Substitutions in a minibinder against an archaeal metallopeptidase family protein

An isoleucine on a loop marks this site, offering a hydrophobic knob beside a phenylalanine, with charged side chains around the rim. It belongs to the target, a metallopeptidase family protein from a Candidatus Bathyarchaeota archaeon. The binder is a 74-residue minibinder with three helices. All structures and outcomes here are computed predictions, and none comes from an experiment.

Target sequence: MLNIYLQLPIGLGRCYLAEADNTCLKLTRPYESALHESNDFQDIFEIVKLSVKDYLGLERSGLTLHLRDLPVEVGAFHKIGTDIIVLNRRLIDIAVRVGASIAEIKALIFSVLLHEYLHSLGMYREEDVRLLTYKISRRLFGGDHPATILSRVGPWALLNQKSRNAI

Starting binder: NEIELTEEIKKKVAEKISKLVKLIGIDSHLDVDYIAFEVAEELGKNSEEIDRIFRRVKKIVKKYIKENGLPYYE

Folding the sequences together gives this model.
Amino acid sequence: MLNIYLQLPIGLGRCYLAEADNTCLKLTRPYESALHESNDFQDIFEIVKLSVKDYLGLERSGLTLHLRDLPVEVGAFHKIGTDIIVLNRRLIDIAVRVGASIAEIKALIFSVLLHEYLHSLGMYREEDVRLLTYKISRRLFGGDHPATILSRVGPWALLNQKSRNAI
Amino acid sequence: NEIELTEEIKKKVAEKISKLVKLIGIDSHLDVDYIAFEVAEELGKNSEEIDRIFRRVKKIVKKYIKENGLPYYE
Repeated sequence: MLNIYLQLPIGLGRCYLAEADNTCLKLTRPYESALHESNDFQDIFEIVKLSVKDYLGLERSGLTLHLRDLPVEVGAFHKIGTDIIVLNRRLIDIAVRVGASIAEIKALIFSVLLHEYLHSLGMYREEDVRLLTYKISRRLFGGDHPATILSRVGPWALLNQKSRNAI
Repeated sequence: NEIELTEEIKKKVAEKISKLVKLIGIDSHLDVDYIAFEVAEELGKNSEEIDRIFRRVKKIVKKYIKENGLPYYE
């Protein structure tokens, strides 16, 4: 059963008006429009939190998103025992430098933040987090969306592919 | 000096991992990048120092985890 009362903070329509089978999901991809219309990291994080609430019925309030320069090998992490998720600014800078599109960059941020948000909810088994990240992304965006692909192959696959092609 | 830094890293890594295992359980995967950054941040005064030592700290974290048979991701 789709959650037909989903309302996103950026003005997307409600799903319940389009209830046909897979057509409802395709017609009401409010998350795809929400991600497209997002303007900053906080907008994307709100979409992540709403998606987890919709899919799992779980939420965590009080989290603060920090954007910091971390070593280039680090994407993001939840500081276990705190209300802080840290996203690596250098990850985004690298994505821009290697020519990722704005849509790909937003998908990258979404995928990374979704993964860490699930950890912040107490999901410490990597297999569970990776599976849920994939399932949620596929439900929201479909199987071919960059966020869904990144949830399977990891964020560095995008950056490595773009780096090779940018030669 | 480098010997003292290495011993300090090993001490901090053991302390951090022991605390995390107690908090999340021995079967829960340890986030190598989180652990390595937290230790590097405690030892470095700025982002340049943290970057300089991060790979060394990360290698020590992975070695400790592997020697103790703990699950992890990075």

In the starting model, binder Leu20, Leu23 and Tyr34 gather around that isoleucine, target Ile80. Binder Phe37 and Phe54 cover a neighbouring patch that includes target Pro71, Val74 and Phe77, and salt bridges line the edge. Each mutant is built on the template, meaning the best design so far, and is compared with it.

E41K has a strongly negative predicted effect. In the template, Glu41 on binder helix 2 forms a salt bridge with target Arg68, whereas the mutant cannot be placed on the target with confidence. Lysine probably turns an attraction into a repulsion between positive charges.

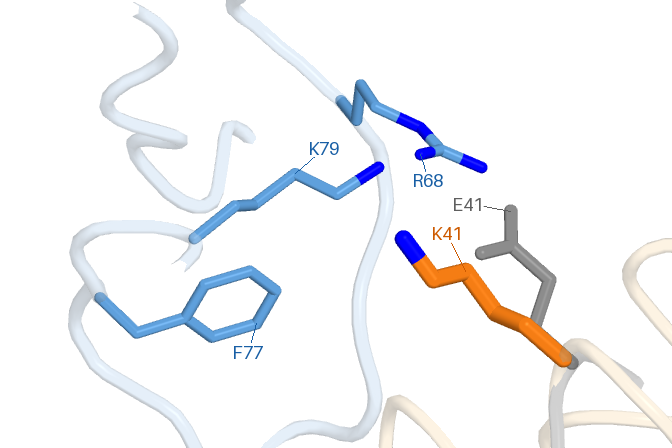
E41K is laid onto the template's pose, with the old side chain in gray, the new one in orange, and target Arg68, Phe77 and Lys79 in blue. These views use one predicted model apiece and draw its polar contacts as dashes; the description keeps to bonds found in a majority of the models.

For F37V+R55W, the predicted effect is negative and large. Binder Phe37 lies against target Arg68, Leu70, Pro71 and Phe77, while Arg55 on helix 3 pairs with target Glu73. The mutant has no reliable binding mode. Valine may be too short to fill the ring's place, and tryptophan cannot form the salt bridge, but their contributions cannot be separated.

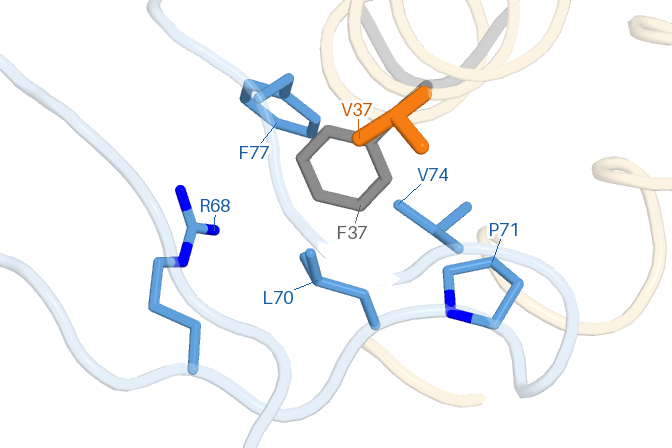
F37V is overlaid on the template's pose among target Arg68, Leu70, Pro71, Val74 and Phe77.

L20F+F54Y comes out sharply negative in the prediction. Leu20 on binder helix 1 touches target Ile80, and Phe54 on helix 3 rests on target Pro71, Glu73 and Val74. With both changed, the binder's placement is uncertain. The cause could be extra bulk beside Ile80, a hydroxyl on a largely nonpolar patch, or both.

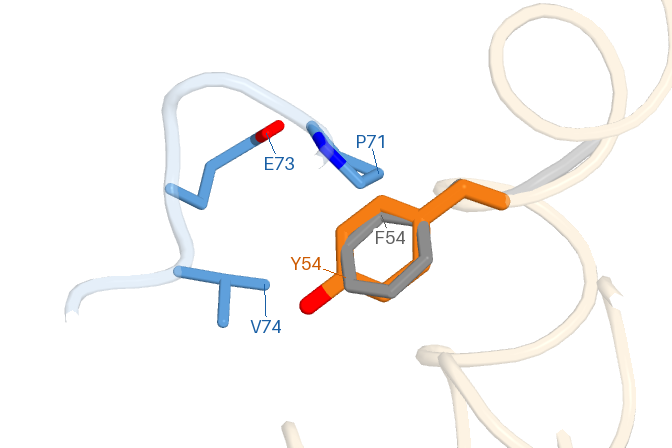
F54Y is superimposed on the template's pose beside target Pro71, Glu73 and Val74.

The predicted effect of E41Y is strongly negative. The salt bridge from binder Glu41 to target Arg68 is given up, and no convincing complex emerges. Since neutral tyrosine fails as lysine does, losing the carboxylate seems to be enough, even without repulsion.

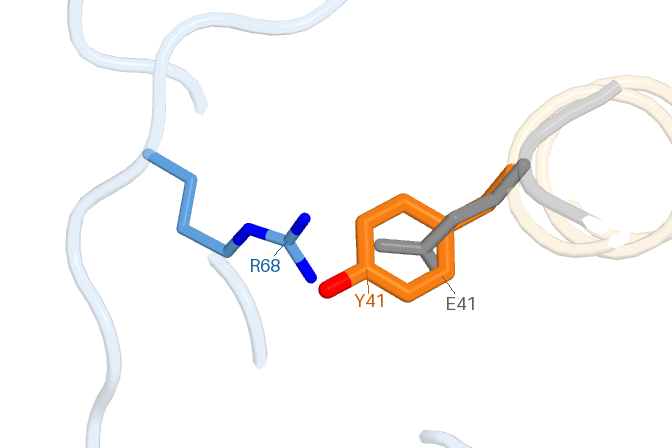
E41Y is laid onto the template's pose next to target Arg68.

E38R produces a large negative predicted effect. Glu38 on binder helix 2 pairs with target Lys79 in the template, and the arginine mutant finds no dependable position. A long, positive side chain facing that lysine is the likely problem. The starting design is still the template.

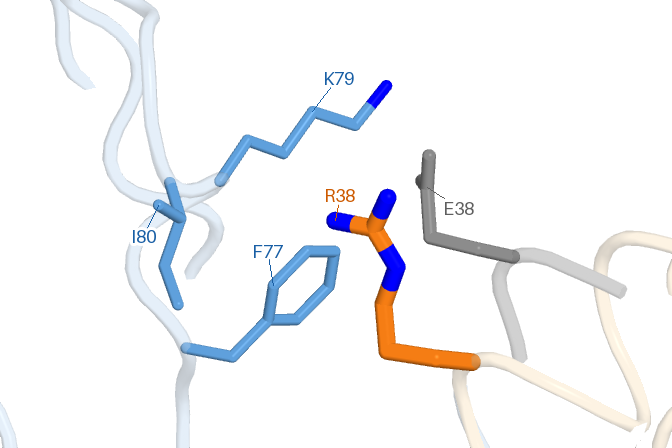
E38R is shown with target Phe77, Lys79 and Ile80.

With Y73H, the predicted effect is positive. Tyr73, in the binder's C-terminal tail, hydrogen-bonds to target His119 and lies against both it and Glu126. Histidine lets go of His119, stays against Glu126 and adds a hydrogen bond to it. An imidazole NH is a good partner for an acidic residue, which may explain the gain. This mutant becomes the template.

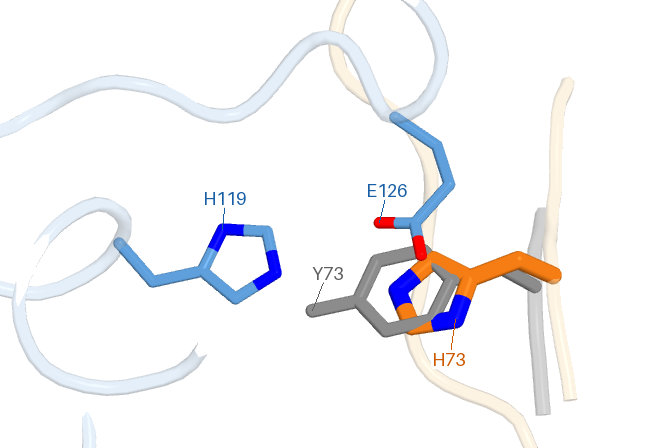
Y73H is shown with target His119 and Glu126.

I24L has a negative predicted effect. In the current template, Ile24 on binder helix 1 reaches both target Ile80 and Tyr124, while leucine keeps only Ile80. The two side chains are isomers, so the position of the branch presumably matters here. Isoleucine stays.

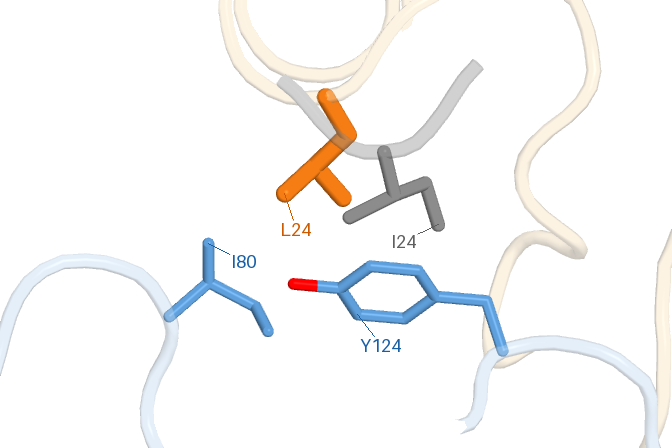
I24L appears beside target Ile80 and Tyr124.

For R55L+H73Y, the predicted effect is positive. Binder Leu55 replaces the salt bridge to target Glu73 with simple packing against that residue, and the restored binder Tyr73 leaves target Glu126 to lie against His119 and Tyr124. The whole pose shifts. In the loop after binder helix 1, His29 settles against target Tyr124, and Asp31 meets target Phe77 and hydrogen-bonds to the backbone of His78. In exchange, binder Leu23 loses target Ile80, and binder Ile24 and Ser28 lose target Tyr124.

Because H73Y undoes the earlier substitution, this mutant differs from the start only by R55L, which points to the leucine as the source of the net gain. It may let the binder settle differently while still supporting helix 3. The mutant is carried forward as the template.

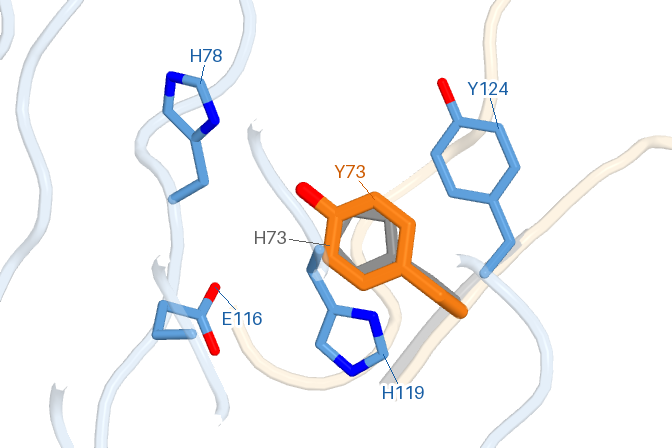
H73Y is shown with the previous binder laid onto the new pose, near target His78, Glu116, His119 and Tyr124.

I65L gives a positive predicted effect. Neither side chain at this position on binder helix 3 makes lasting contact with the target, but elsewhere binder Leu30 now reaches target Ile80. The benefit looks indirect, perhaps through an adjustment in the binder's own packing. The template now carries R55L+I65L.

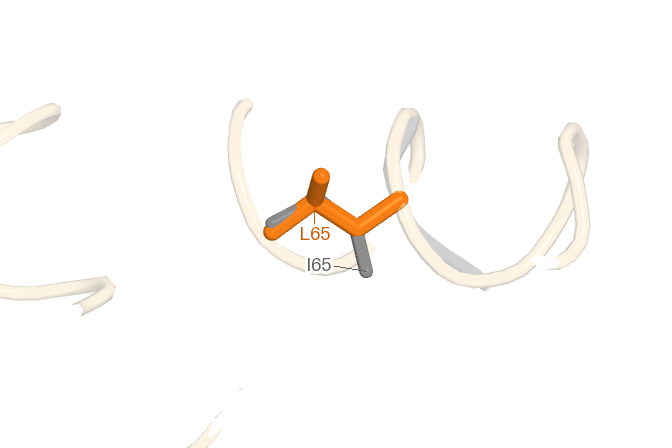
I65L is shown with no target residue near enough to draw.

The predicted effect of L55I is negative by a wide margin. Both side chains lean on target Glu73, so the contacts do not explain the drop. One possibility is that isoleucine, which branches next to the backbone, fits this stretch of binder helix less well than leucine or arginine.

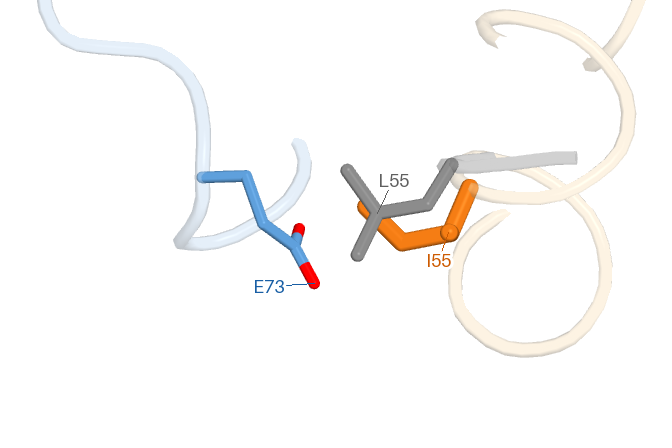
L55I appears next to target Glu73.

I24L+E74D is strongly negative in its predicted effect. Binder position 24 keeps its contact with target Ile80. At the binder's C-terminus, Glu74 only grazes target His119, whereas Asp74 makes a backbone hydrogen bond with target Glu126. Meanwhile, binder Asp31 loses touch with target Phe77. The new bond evidently does not offset the cost, and this mutant alone cannot show which substitution is responsible.

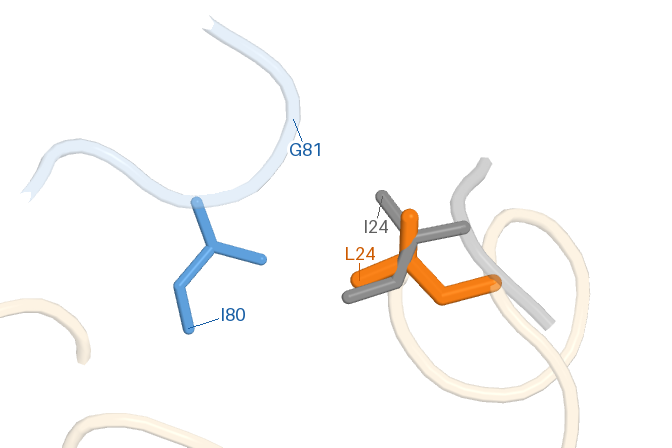
I24L from the double mutant is shown with target Ile80 and Gly81.

For F37Y+S47Y, the prediction shows a large negative effect. Binder Phe37 sits among target Arg68, Leu70, Pro71 and Phe77, while Ser47 on helix 3 only brushes target Arg90. No trustworthy arrangement is found for the mutant. A hydroxyl may be unwelcome in the patch around position 37, or a large ring may not fit at position 47.

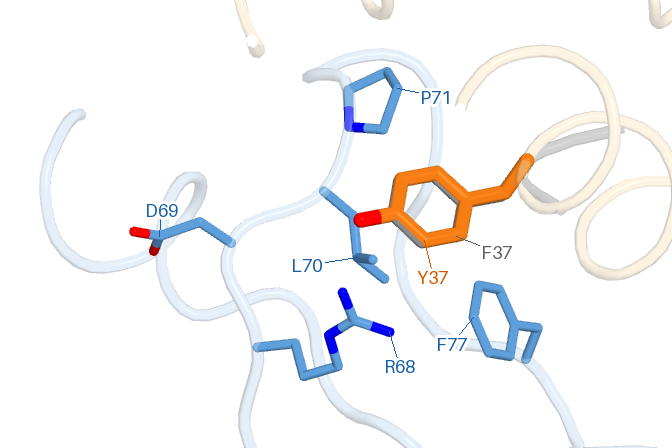
F37Y is overlaid on the template's pose among target Arg68, Asp69, Leu70, Pro71 and Phe77.

D31S has a negative predicted effect. Binder Asp31 lies close to the like-charged target Glu116, but it also touches target Phe77 and Ile80 and hydrogen-bonds to the His78 backbone. Serine keeps only Ile80, and binder Ile35 loses its own contact with that residue. The aspartate's interactions appear to be worth more than any relief from repulsion.

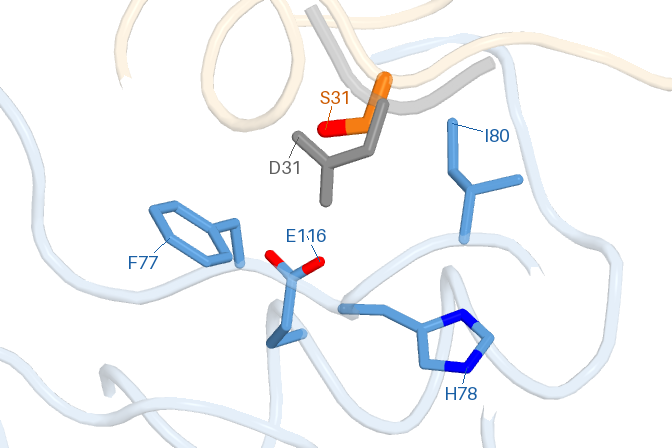
D31S is shown with target Phe77, His78, Ile80 and Glu116.

With E74D alone, the predicted effect is strongly negative. The glancing contact between binder Glu74 and target His119 gives way to an aspartate close to target Glu126. Repulsion between the carboxylates is plausible, although the double mutant shows a backbone hydrogen bond there instead. In both cases, the shorter acid ends up near Glu126 in a much poorer design.

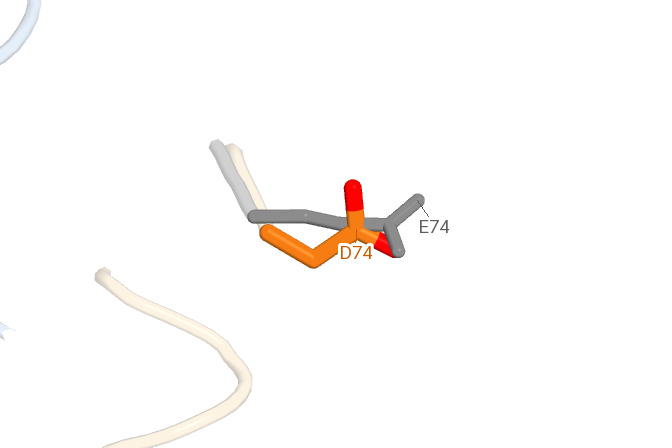
E74D is shown without target residues, as none is close enough to be drawn in this view.

I24L alone, on the present template, has a large negative predicted effect. Leucine touches target Ile80 just as isoleucine does, so the contacts offer no explanation. The loss of target Tyr124 seen earlier therefore cannot be the whole story, and a preference for isoleucine's shape fits all the mutants at this position better. Each half of I24L+E74D is thus unfavorable by itself.

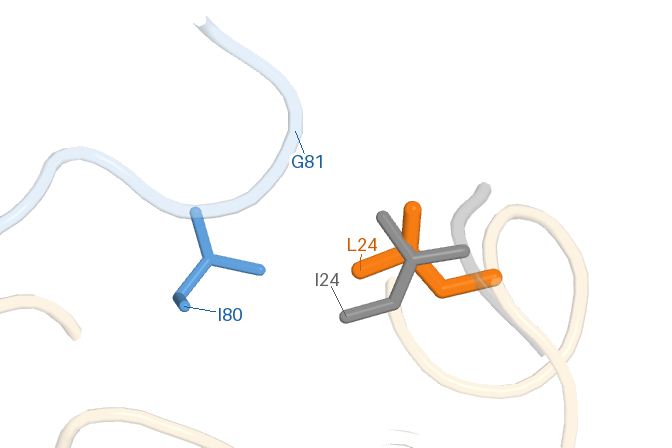
I24L appears with target Ile80 and Gly81.

The best design overall is R55L+I65L. Relative to the start, the predicted effect is strongly positive, and the interface is modelled with confidence.

Final binder: NEIELTEEIKKKVAEKISKLVKLIGIDSHLDVDYIAFEVAEELGKNSEEIDRIFLRVKKIVKKYLKENGLPYYE

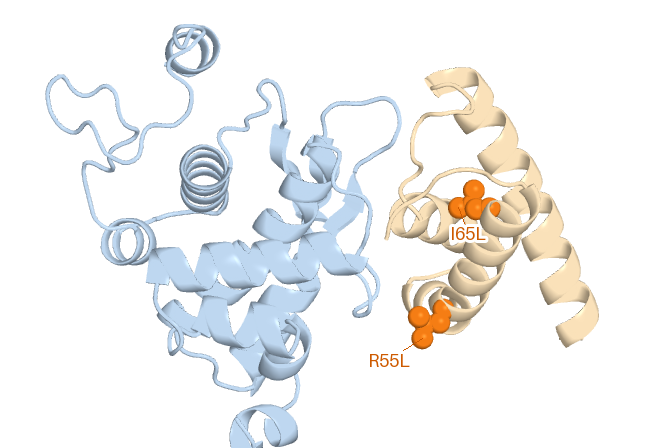
The whole final complex has the target in pale blue and the binder in pale orange, with the R55L and I65L side chains as orange spheres.

The predictions favor a binder that surrounds target Ile80 with hydrophobic side chains, here Leu20, Ile24, Leu30, Tyr34 and Ile35. Binder Phe37 and Phe54 cover the patch formed by target Leu70, Pro71, Val74 and Phe77. Phenylalanine is the safest choice at both, although each is changed only in double mutants. Binder His29 and Tyr73 lay rings against target Tyr124, and histidine is also workable at position 73 in the starting background.

Among polar contacts, the models favor an acid at binder position 41 facing target Arg68, and aspartate at 31 against the target His78 backbone. Binder Asp51 pairs with target Arg90 in both the starting and final models but is untested. Leucine is preferred on binder helix 3, at 55 against target Glu73 and at 65 away from the interface.

The predictions argue against positive charge at binder positions 41 and 38, although the salt bridge from Glu38 is absent in the final model. They also argue against treating similar side chains as interchangeable: I24L, L55I and E74D all look conservative, and each carries a large predicted cost in the best design.